Side-chain preferences of a minibinder against a cytochrome c5 family protein

The target is a cytochrome c5 family protein from Accumulibacter sp., possibly a single domain of it. Its site is largely helical and includes the C-terminal tail.

Target sequence: MKKANLARHRSRLPLAALLLGLFPLVSHAADRSGKEVVDTVCIACHGPGKDGAPKIGDIDAWKPRLQNGVAPLVNSAIGGHKGMPARGGMASLSDAEIRAAVNCMVGQTAGAAVKQH

Starting binder, 92 residues: QIYKKNGIYYLKMTLEDGSIIRALVFENKGNTSVIMDILNEDGEPTGTFLIIFDKDTKEPKSFSELFGEEDLSEEEAIELAKQILEIVEENQ

Predicted starting complex, target first:
């Protein structure tokens, strides 16, 4: 099954580009799922509502933050702000991982709200 | 059926293909937010979407797919969200 990815590998890349490169290999790790990122990084503050962080599952806390969609939330999480460190405090998180985590927290919160009603 | 609590409208609807939408609708300072949680007829989640509309013009301002394995197109999701808004307005 993983061999399907190798079947698409074009080994005709220039040898210099295929020098199992000093640094790029570390950067090619697969992105973690949004749920994994939430459960390992974000939950510490967004679970209990630490320092004013909106709690996952508390739609009333998330409402005012959603007025302009998710993109501003993602941008704020990437850059950080008072009370929330950049990338949730884990510099190795990619922008895509941050976006997936924000989407996950908002989705879980909405899901909890609609299940109650 | 439609239910309101704390400034949020909640509704559930079943689509022609048997999919279920559970949605919430609320307003924030000139915008109307629609969050749709879509389930297949077996009750399994297949997608969650957030669409922001201008309250006055009803134009979509933002689209976000929060979760989705088999995506609705942006245009399809916005159309569903507009139908949800119509239902909410008819029941106000």
């Amino acid at each position: 099954m993983k061999k399907a990815n190798l079947a698409r590998h074009r080994s005709r890349l220039p040898l210099a580009a295929l020098l199992l490169g000093l640094f790029p290999l570390v950067s090619h790790a697969a992105d973690r799922s949004g749920k994994e990122v939430v459960d390992t990084v974000c939950i510490a503050c967004h679970g209990p509502g630490k320092d004013g962080a909106p709690k996952i599952g508390d739609i009333d806390a998330w409402k005012p933050r959603l007025q302009n969609g998710v993109a501003p939330l993602v941008n704020s999480a990437i850059g950080g702000h008072k009370g929330m460190p950049a990338r949730g405090g884990m510099a190795s998180l990619s922008d895509a991982e941050i976006r997936a985590a924000v989407n996950c927290m908002v989705g879980q919160t909405a899901g909890a709200a609609v299940k109650q009603h | 059926q439609i239910y309101k609590k704390n400034g949020i409208y909640y509704l559930k609807m079943t689509l022609e293909d048997g999919s279920i939408i559970r949605a919430l609708v609320f307003e924030n300072k000139g915008n109307t937010s629609v969050i749709m949680d879509i389930l297949n007829e077996d009750g399994e989640p297949t997608g969650t979407f957030l669409i922001i509309f201008d309250k006055d013009t009803k134009e979509p301002k933002s689209f976000s797919e929060l979760f989705g394995e088999e995506d609705l197109s942006e245009e399809e999701a916005i159309e569903l969200a507009k139908q949800i808004l119509e239902i909410v307005e008819e029941n106000q």

The binder lays a beta sheet across two target segments, Ile59 to Val70 and Asn103 to His117. Every structure and binding effect described here is predicted by computation, and none is measured. Each round edits the current lead, initially the starting binder, and is compared with it.

In the first round, F26Y gives a poorer predicted binder. Binder Phe26, on strand 3, rests against target Lys63 and Leu66, whereas tyrosine keeps only Lys63. Hydrogen bonds from binder Asn28 and Asn31 also disappear, suggesting that the added hydroxyl disturbs the local fit.

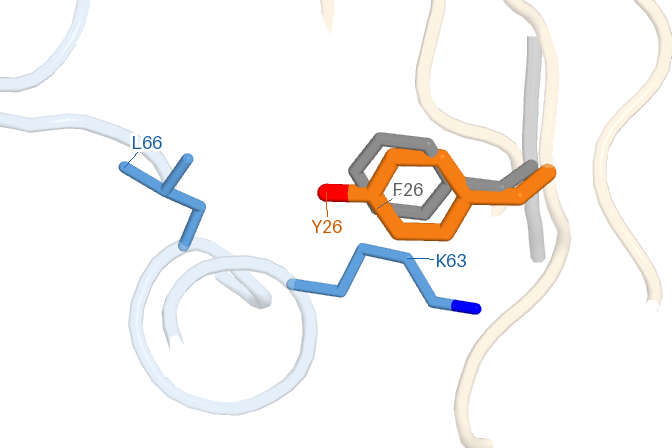
F26Y beside target Lys63 and Leu66, with the old side chain gray, the new one orange and target residues blue. The close-ups each come from a single predicted structure, whose polar contacts are dashed; a bond that most other predictions lack is treated as absent in the text.

P45K outperforms the lead in silico and is carried forward. The binder's loop proline has no stable contact, and lysine only grazes target Gly107, which does little to explain the gain.

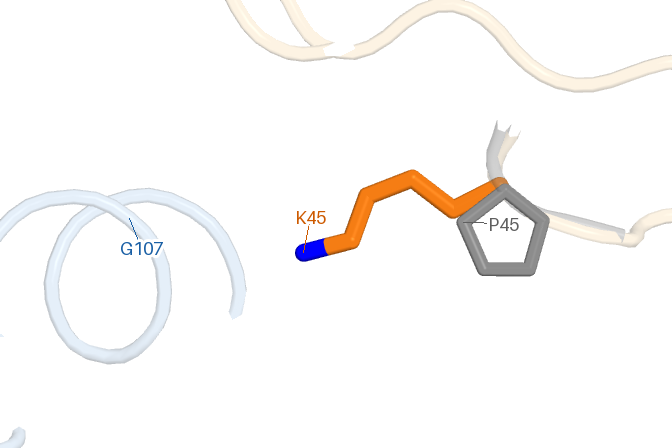
P45K near target Gly107, with the old binder overlaid on the new pose.

D17I+I38Y+L66N is predicted to be severely damaging. Binder positions 17 and 38 make no lasting contact before or after. On strand 6, binder Leu66 covers target Val70, Asn103 and Val106; asparagine loses these contacts, and the pose shifts. Losing this nonpolar cover is a plausible cause, though the edits are not separated.

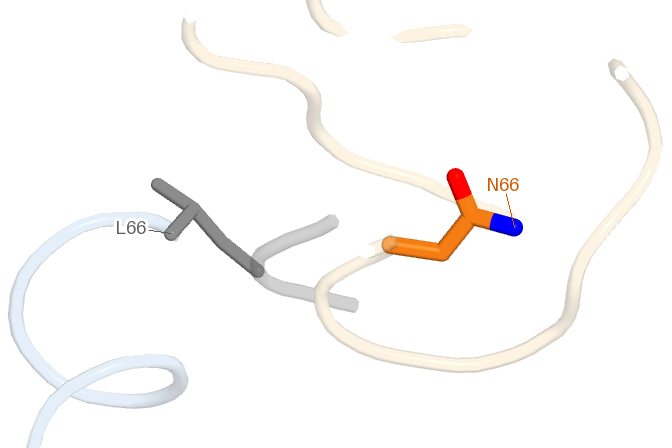
L66N, with the old binder overlaid on the new pose and no target residue close enough to draw.

D37I yields a better predicted binder and becomes the current lead. On strand 4, aspartate merely brushes target Gly111 and Val114, while isoleucine settles against Ala110 and Val114. This nonpolar helix face probably favors a branched hydrocarbon over a charge that prefers water.

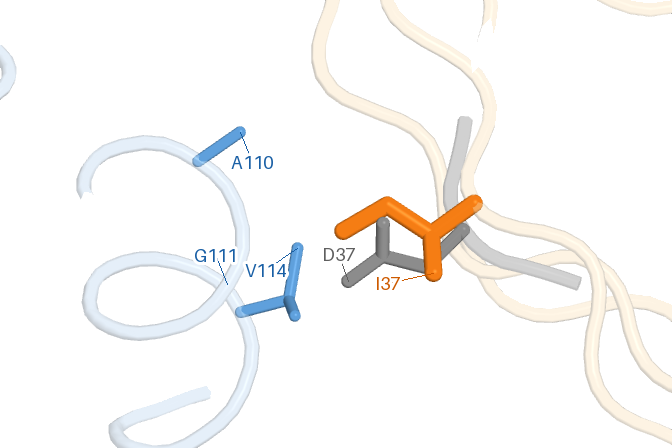
D37I with target Ala110, Gly111 and Val114.

S62N is predicted to be tolerated, without gain, and is not kept. The strand 6 serine skims target Asn68 and Gly69, and asparagine adds only a faint touch of Val70. Binder Phe26 loses target Leu66 at no evident cost.

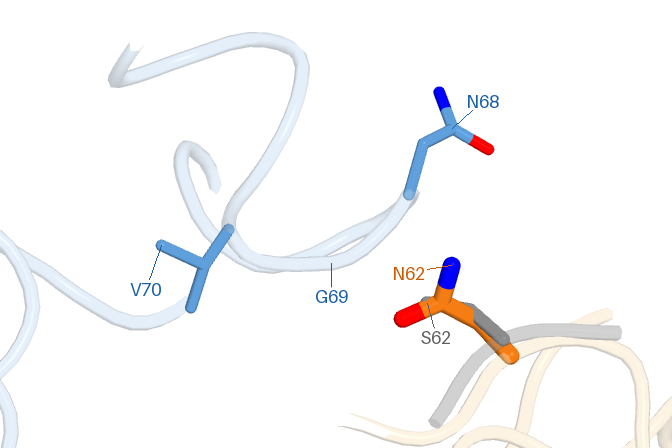
S62N beside target Asn68, Gly69 and Val70.

K5N+N31L+L66R underperforms by a wide margin in silico. Binder position 5 stays against target His117, but leucine at 31 cannot reproduce asparagine's hydrogen bonds to target Asn68 and the Gln67 backbone. Arginine at 66 abandons both target valines and scarcely reaches Asn103, and the pose moves. Either loss could contribute.

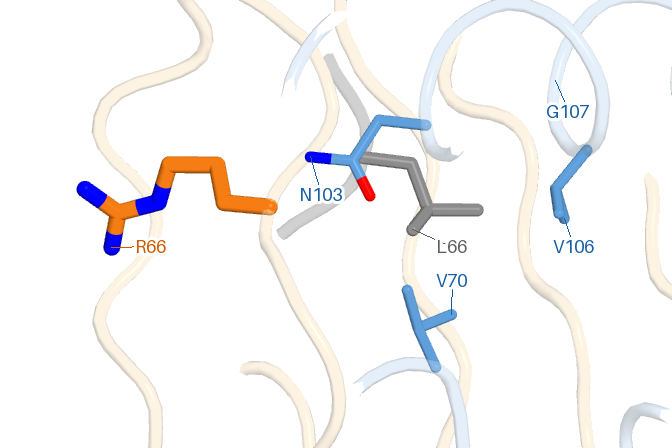
L66R with target Val70, Asn103, Val106 and Gly107.

Y10R leaves predicted binding about level, so the lead stands. The strand 2 tyrosine lies against target Ala113, Val114 and His117; arginine instead hydrogen-bonds to Gln116 and the Ala113 backbone. Polar contacts apparently compensate for the lost ring.

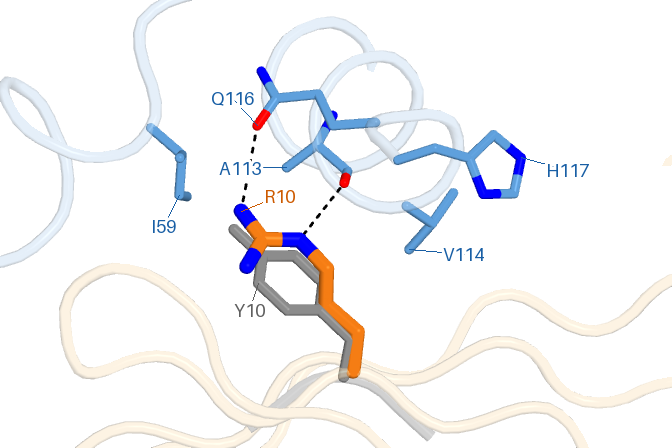
Y10R among target Ala113, Val114, Gln116 and His117.

L66Q makes a poorer predicted binder. Glutamine retains target Asn103 but gives up Val70 and Val106. Because this edit stands alone, it supports the inference that binder position 66 needs a nonpolar side chain to cover the valines.

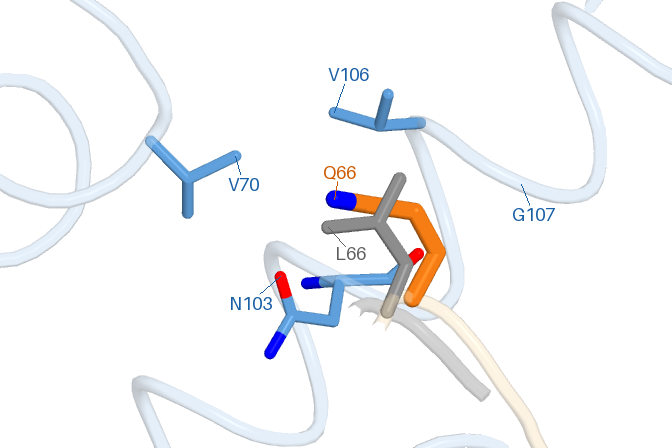
L66Q facing target Val70, Asn103 and Val106.

N31K+I52L+L66N also underperforms in silico. Binder Lys31 preserves the hydrogen bond to target Asn68 but not that to Gln67, and leucine at 52 trades target Gly69 for Gln67 and Asn68. Asparagine at 66 again loses contact. Binder Phe67 picks up target Asn103, which may soften the loss, though no edit's share is isolated.

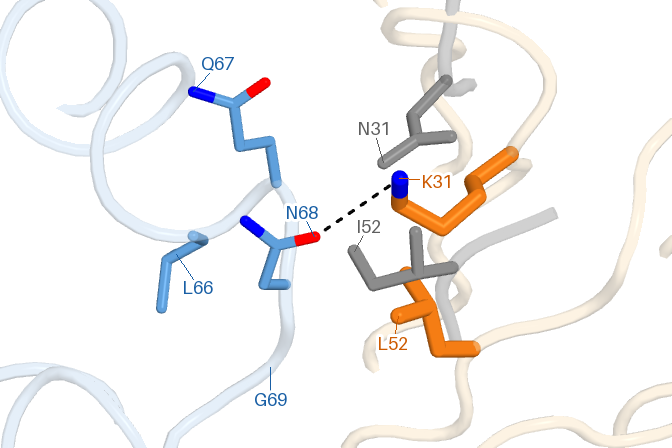
I52L and N31K along target Leu66 to Gly69.

For L50R, the predicted damage is large. The strand 5 leucine sits against target Gly69. Arginine reaches Val70 as well, but binder Ser64 loses Val70 and binder Asn31 loses its bond to Asn68. A long, charged side chain may crowd this close approach to the target loop.

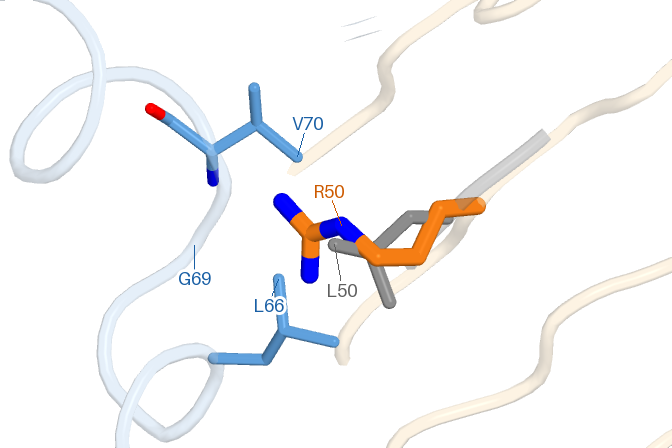
L50R next to target Leu66, Gly69 and Val70.

I52T is tolerated in the prediction but not adopted. Isoleucine, also on strand 5, touches target Gly69, while the smaller threonine only skirts Leu66 through Gly69. Close packing here seems dispensable.

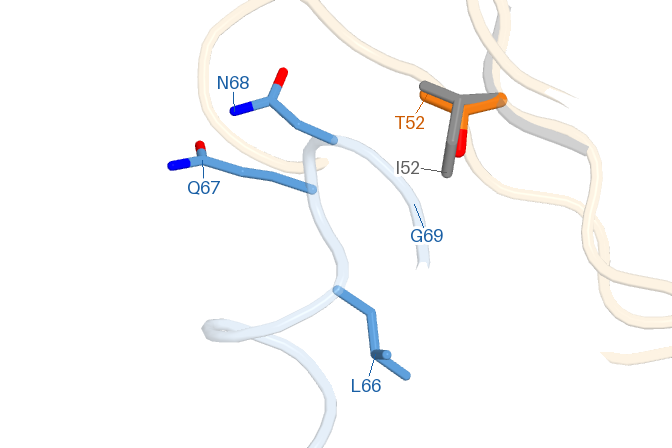
I52T alongside target Leu66 to Gly69.

With L24W, the design is a much poorer predicted binder. On strand 3, leucine bridges target Ile59, Ala110 and Val114. Tryptophan loses Val114, as does binder Tyr10, while binder Phe26 and Lys29 lose target Leu66 and Gln67, respectively. The ring is probably too bulky to let its neighbors seat.

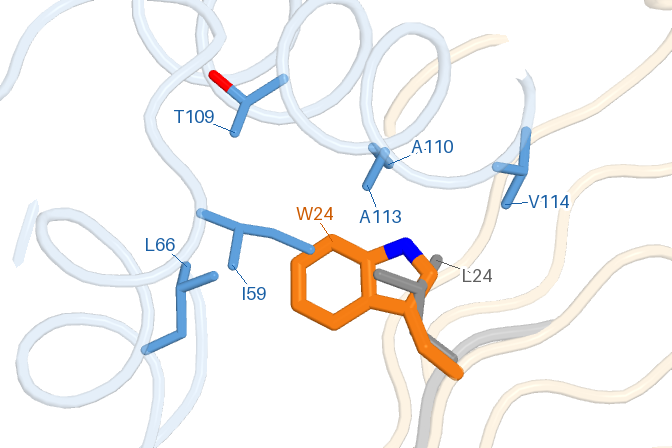
L24W among target Ile59, Ala110 and Val114.

R22K performs on a par with the lead in silico and is set aside. The strand 3 arginine hydrogen-bonds to the backbone of target Val114 and His117. Lysine keeps only the packing against Val114, so those bonds appear to add little.

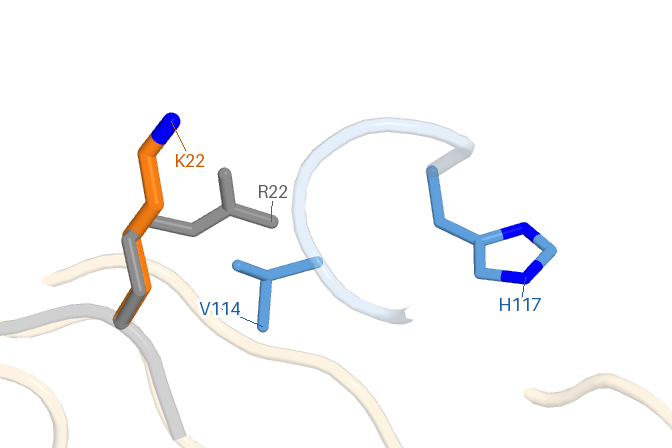
R22K beside target Val114 and His117.

Y10R+N28I+S62N is predicted to be advantageous, and all three edits enter the lead. Binder Arg10 again bonds to target Ala113 and Gln116, and binder Asn62 remains peripheral. Isoleucine at 28 surrenders a hydrogen bond to the target Lys63 backbone but still lies along Lys63 and Gln67, whose side-chain stems offer nonpolar surface. Binder Lys5 and Lys29 gain bonds to target His117 and Gln67, respectively, while binder Asn31 loses its own. The other two edits were neutral alone, which points to N28I or to the combination.

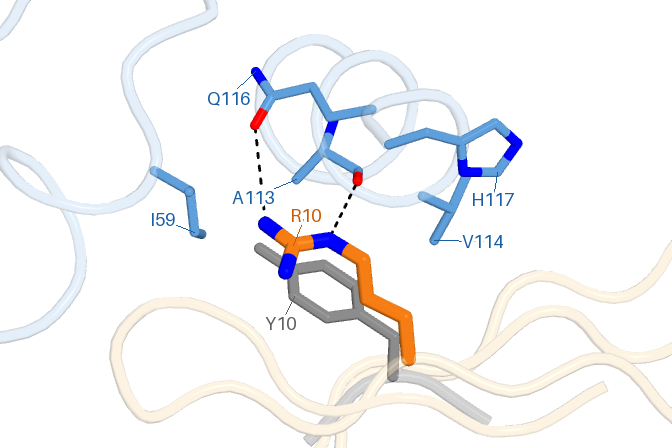
Y10R with target Ala113, Val114, Gln116 and His117.

R10L underperforms the new lead in silico. Leucine contacts target Val114 and His117 but cannot form arginine's hydrogen bonds, and binder Lys5 loses its bond to the His117 backbone. The new packing seems insufficient compensation in this setting.

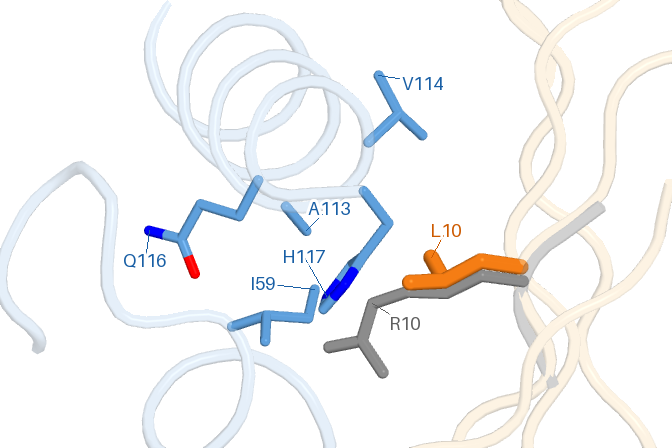
R10L near target Ala113, Val114, Gln116 and His117.

Y3L+I8V+R10I is predicted to be tolerated and leaves the lead unchanged. Binder Leu3 keeps target His117 but lacks tyrosine's bond to the Gln116 backbone, and binder Val8 keeps target Lys63 but drops Ile59. Isoleucine at 10 exchanges hydrogen bonds for packing just as leucine did. The contacts do not explain the different outcome, but arginine is evidently not indispensable.

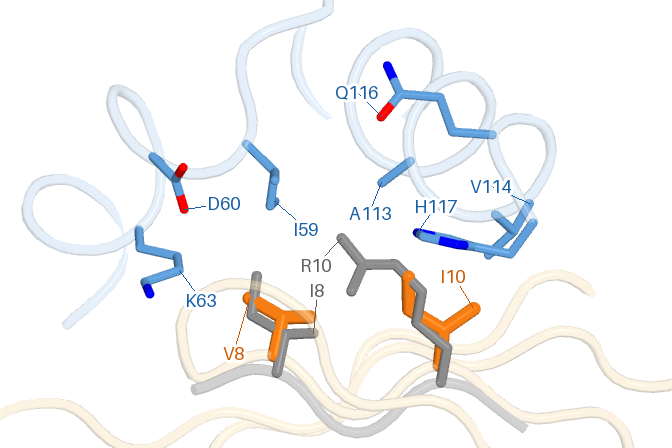
R10I and I8V with target Ile59, Lys63, Val114 and His117.

L24Y+K29R+I35V produces a far poorer predicted binder, with no reliable pose to inspect. In the lead, binder Leu24 nestles among target Ile59, Ala110, Ala113 and Val114, Lys29 bonds to target Gln67, and Ile35 meets target Ala110. Crowding by tyrosine would echo the tryptophan result, but the other edits may share responsibility.

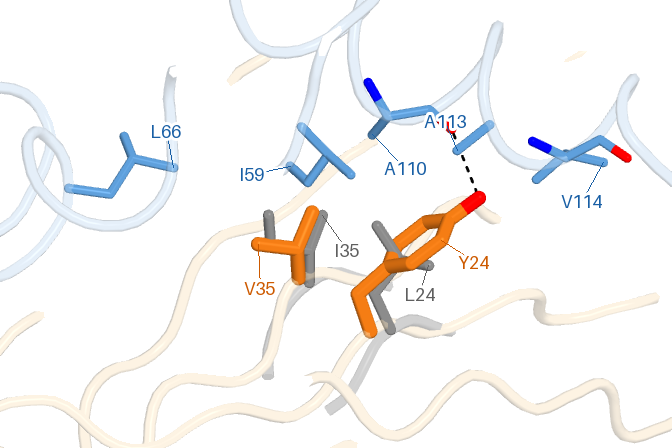
L24Y and I35V near target Ile59, Ala110 and Val114.

The best design overall therefore carries Y10R+N28I+D37I+P45K+S62N. It is a far better predicted binder than the start, and its interface is modelled with confidence.

Final binder sequence: QIYKKNGIYRLKMTLEDGSIIRALVFEIKGNTSVIMIILNEDGEKTGTFLIIFDKDTKEPKNFSELFGEEDLSEEEAIELAKQILEIVEENQ

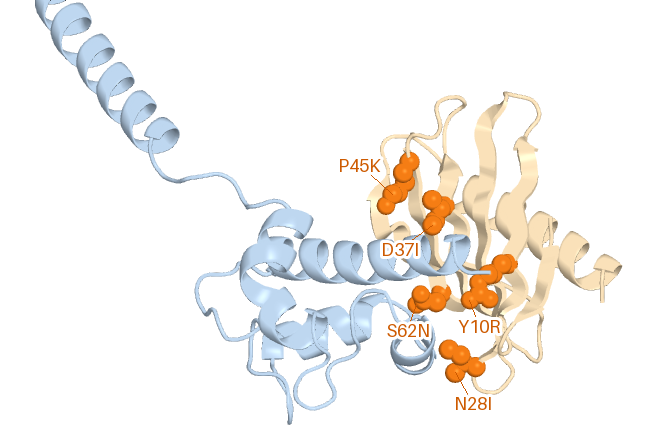
The final complex, with the target pale blue, the binder pale orange and the side chains changed from the start as orange spheres.

The predictions favor a binder that covers two nonpolar patches with aliphatic side chains of moderate size. Binder Leu24, Ile35 and Ile37 serve the patch around target Ala110 and Val114, and binder Leu66 serves target Val70 and Val106. Binder Leu50 is preferred beside target Gly69, and Phe26 beside target Lys63, with Ile28 and Lys29 along Gln67 in the best combination. Lysine at 45 is favored for unclear reasons.

Toward the target's tail, arginine or tyrosine serves at binder position 10, and arginine or lysine at 22; positions 52 and 62 also allow some variation. The predictions argue against large rings at 24, tyrosine at 26, aspartate at 37, arginine at 50, polar or charged side chains at 66, and leucine as a lone replacement for Arg10.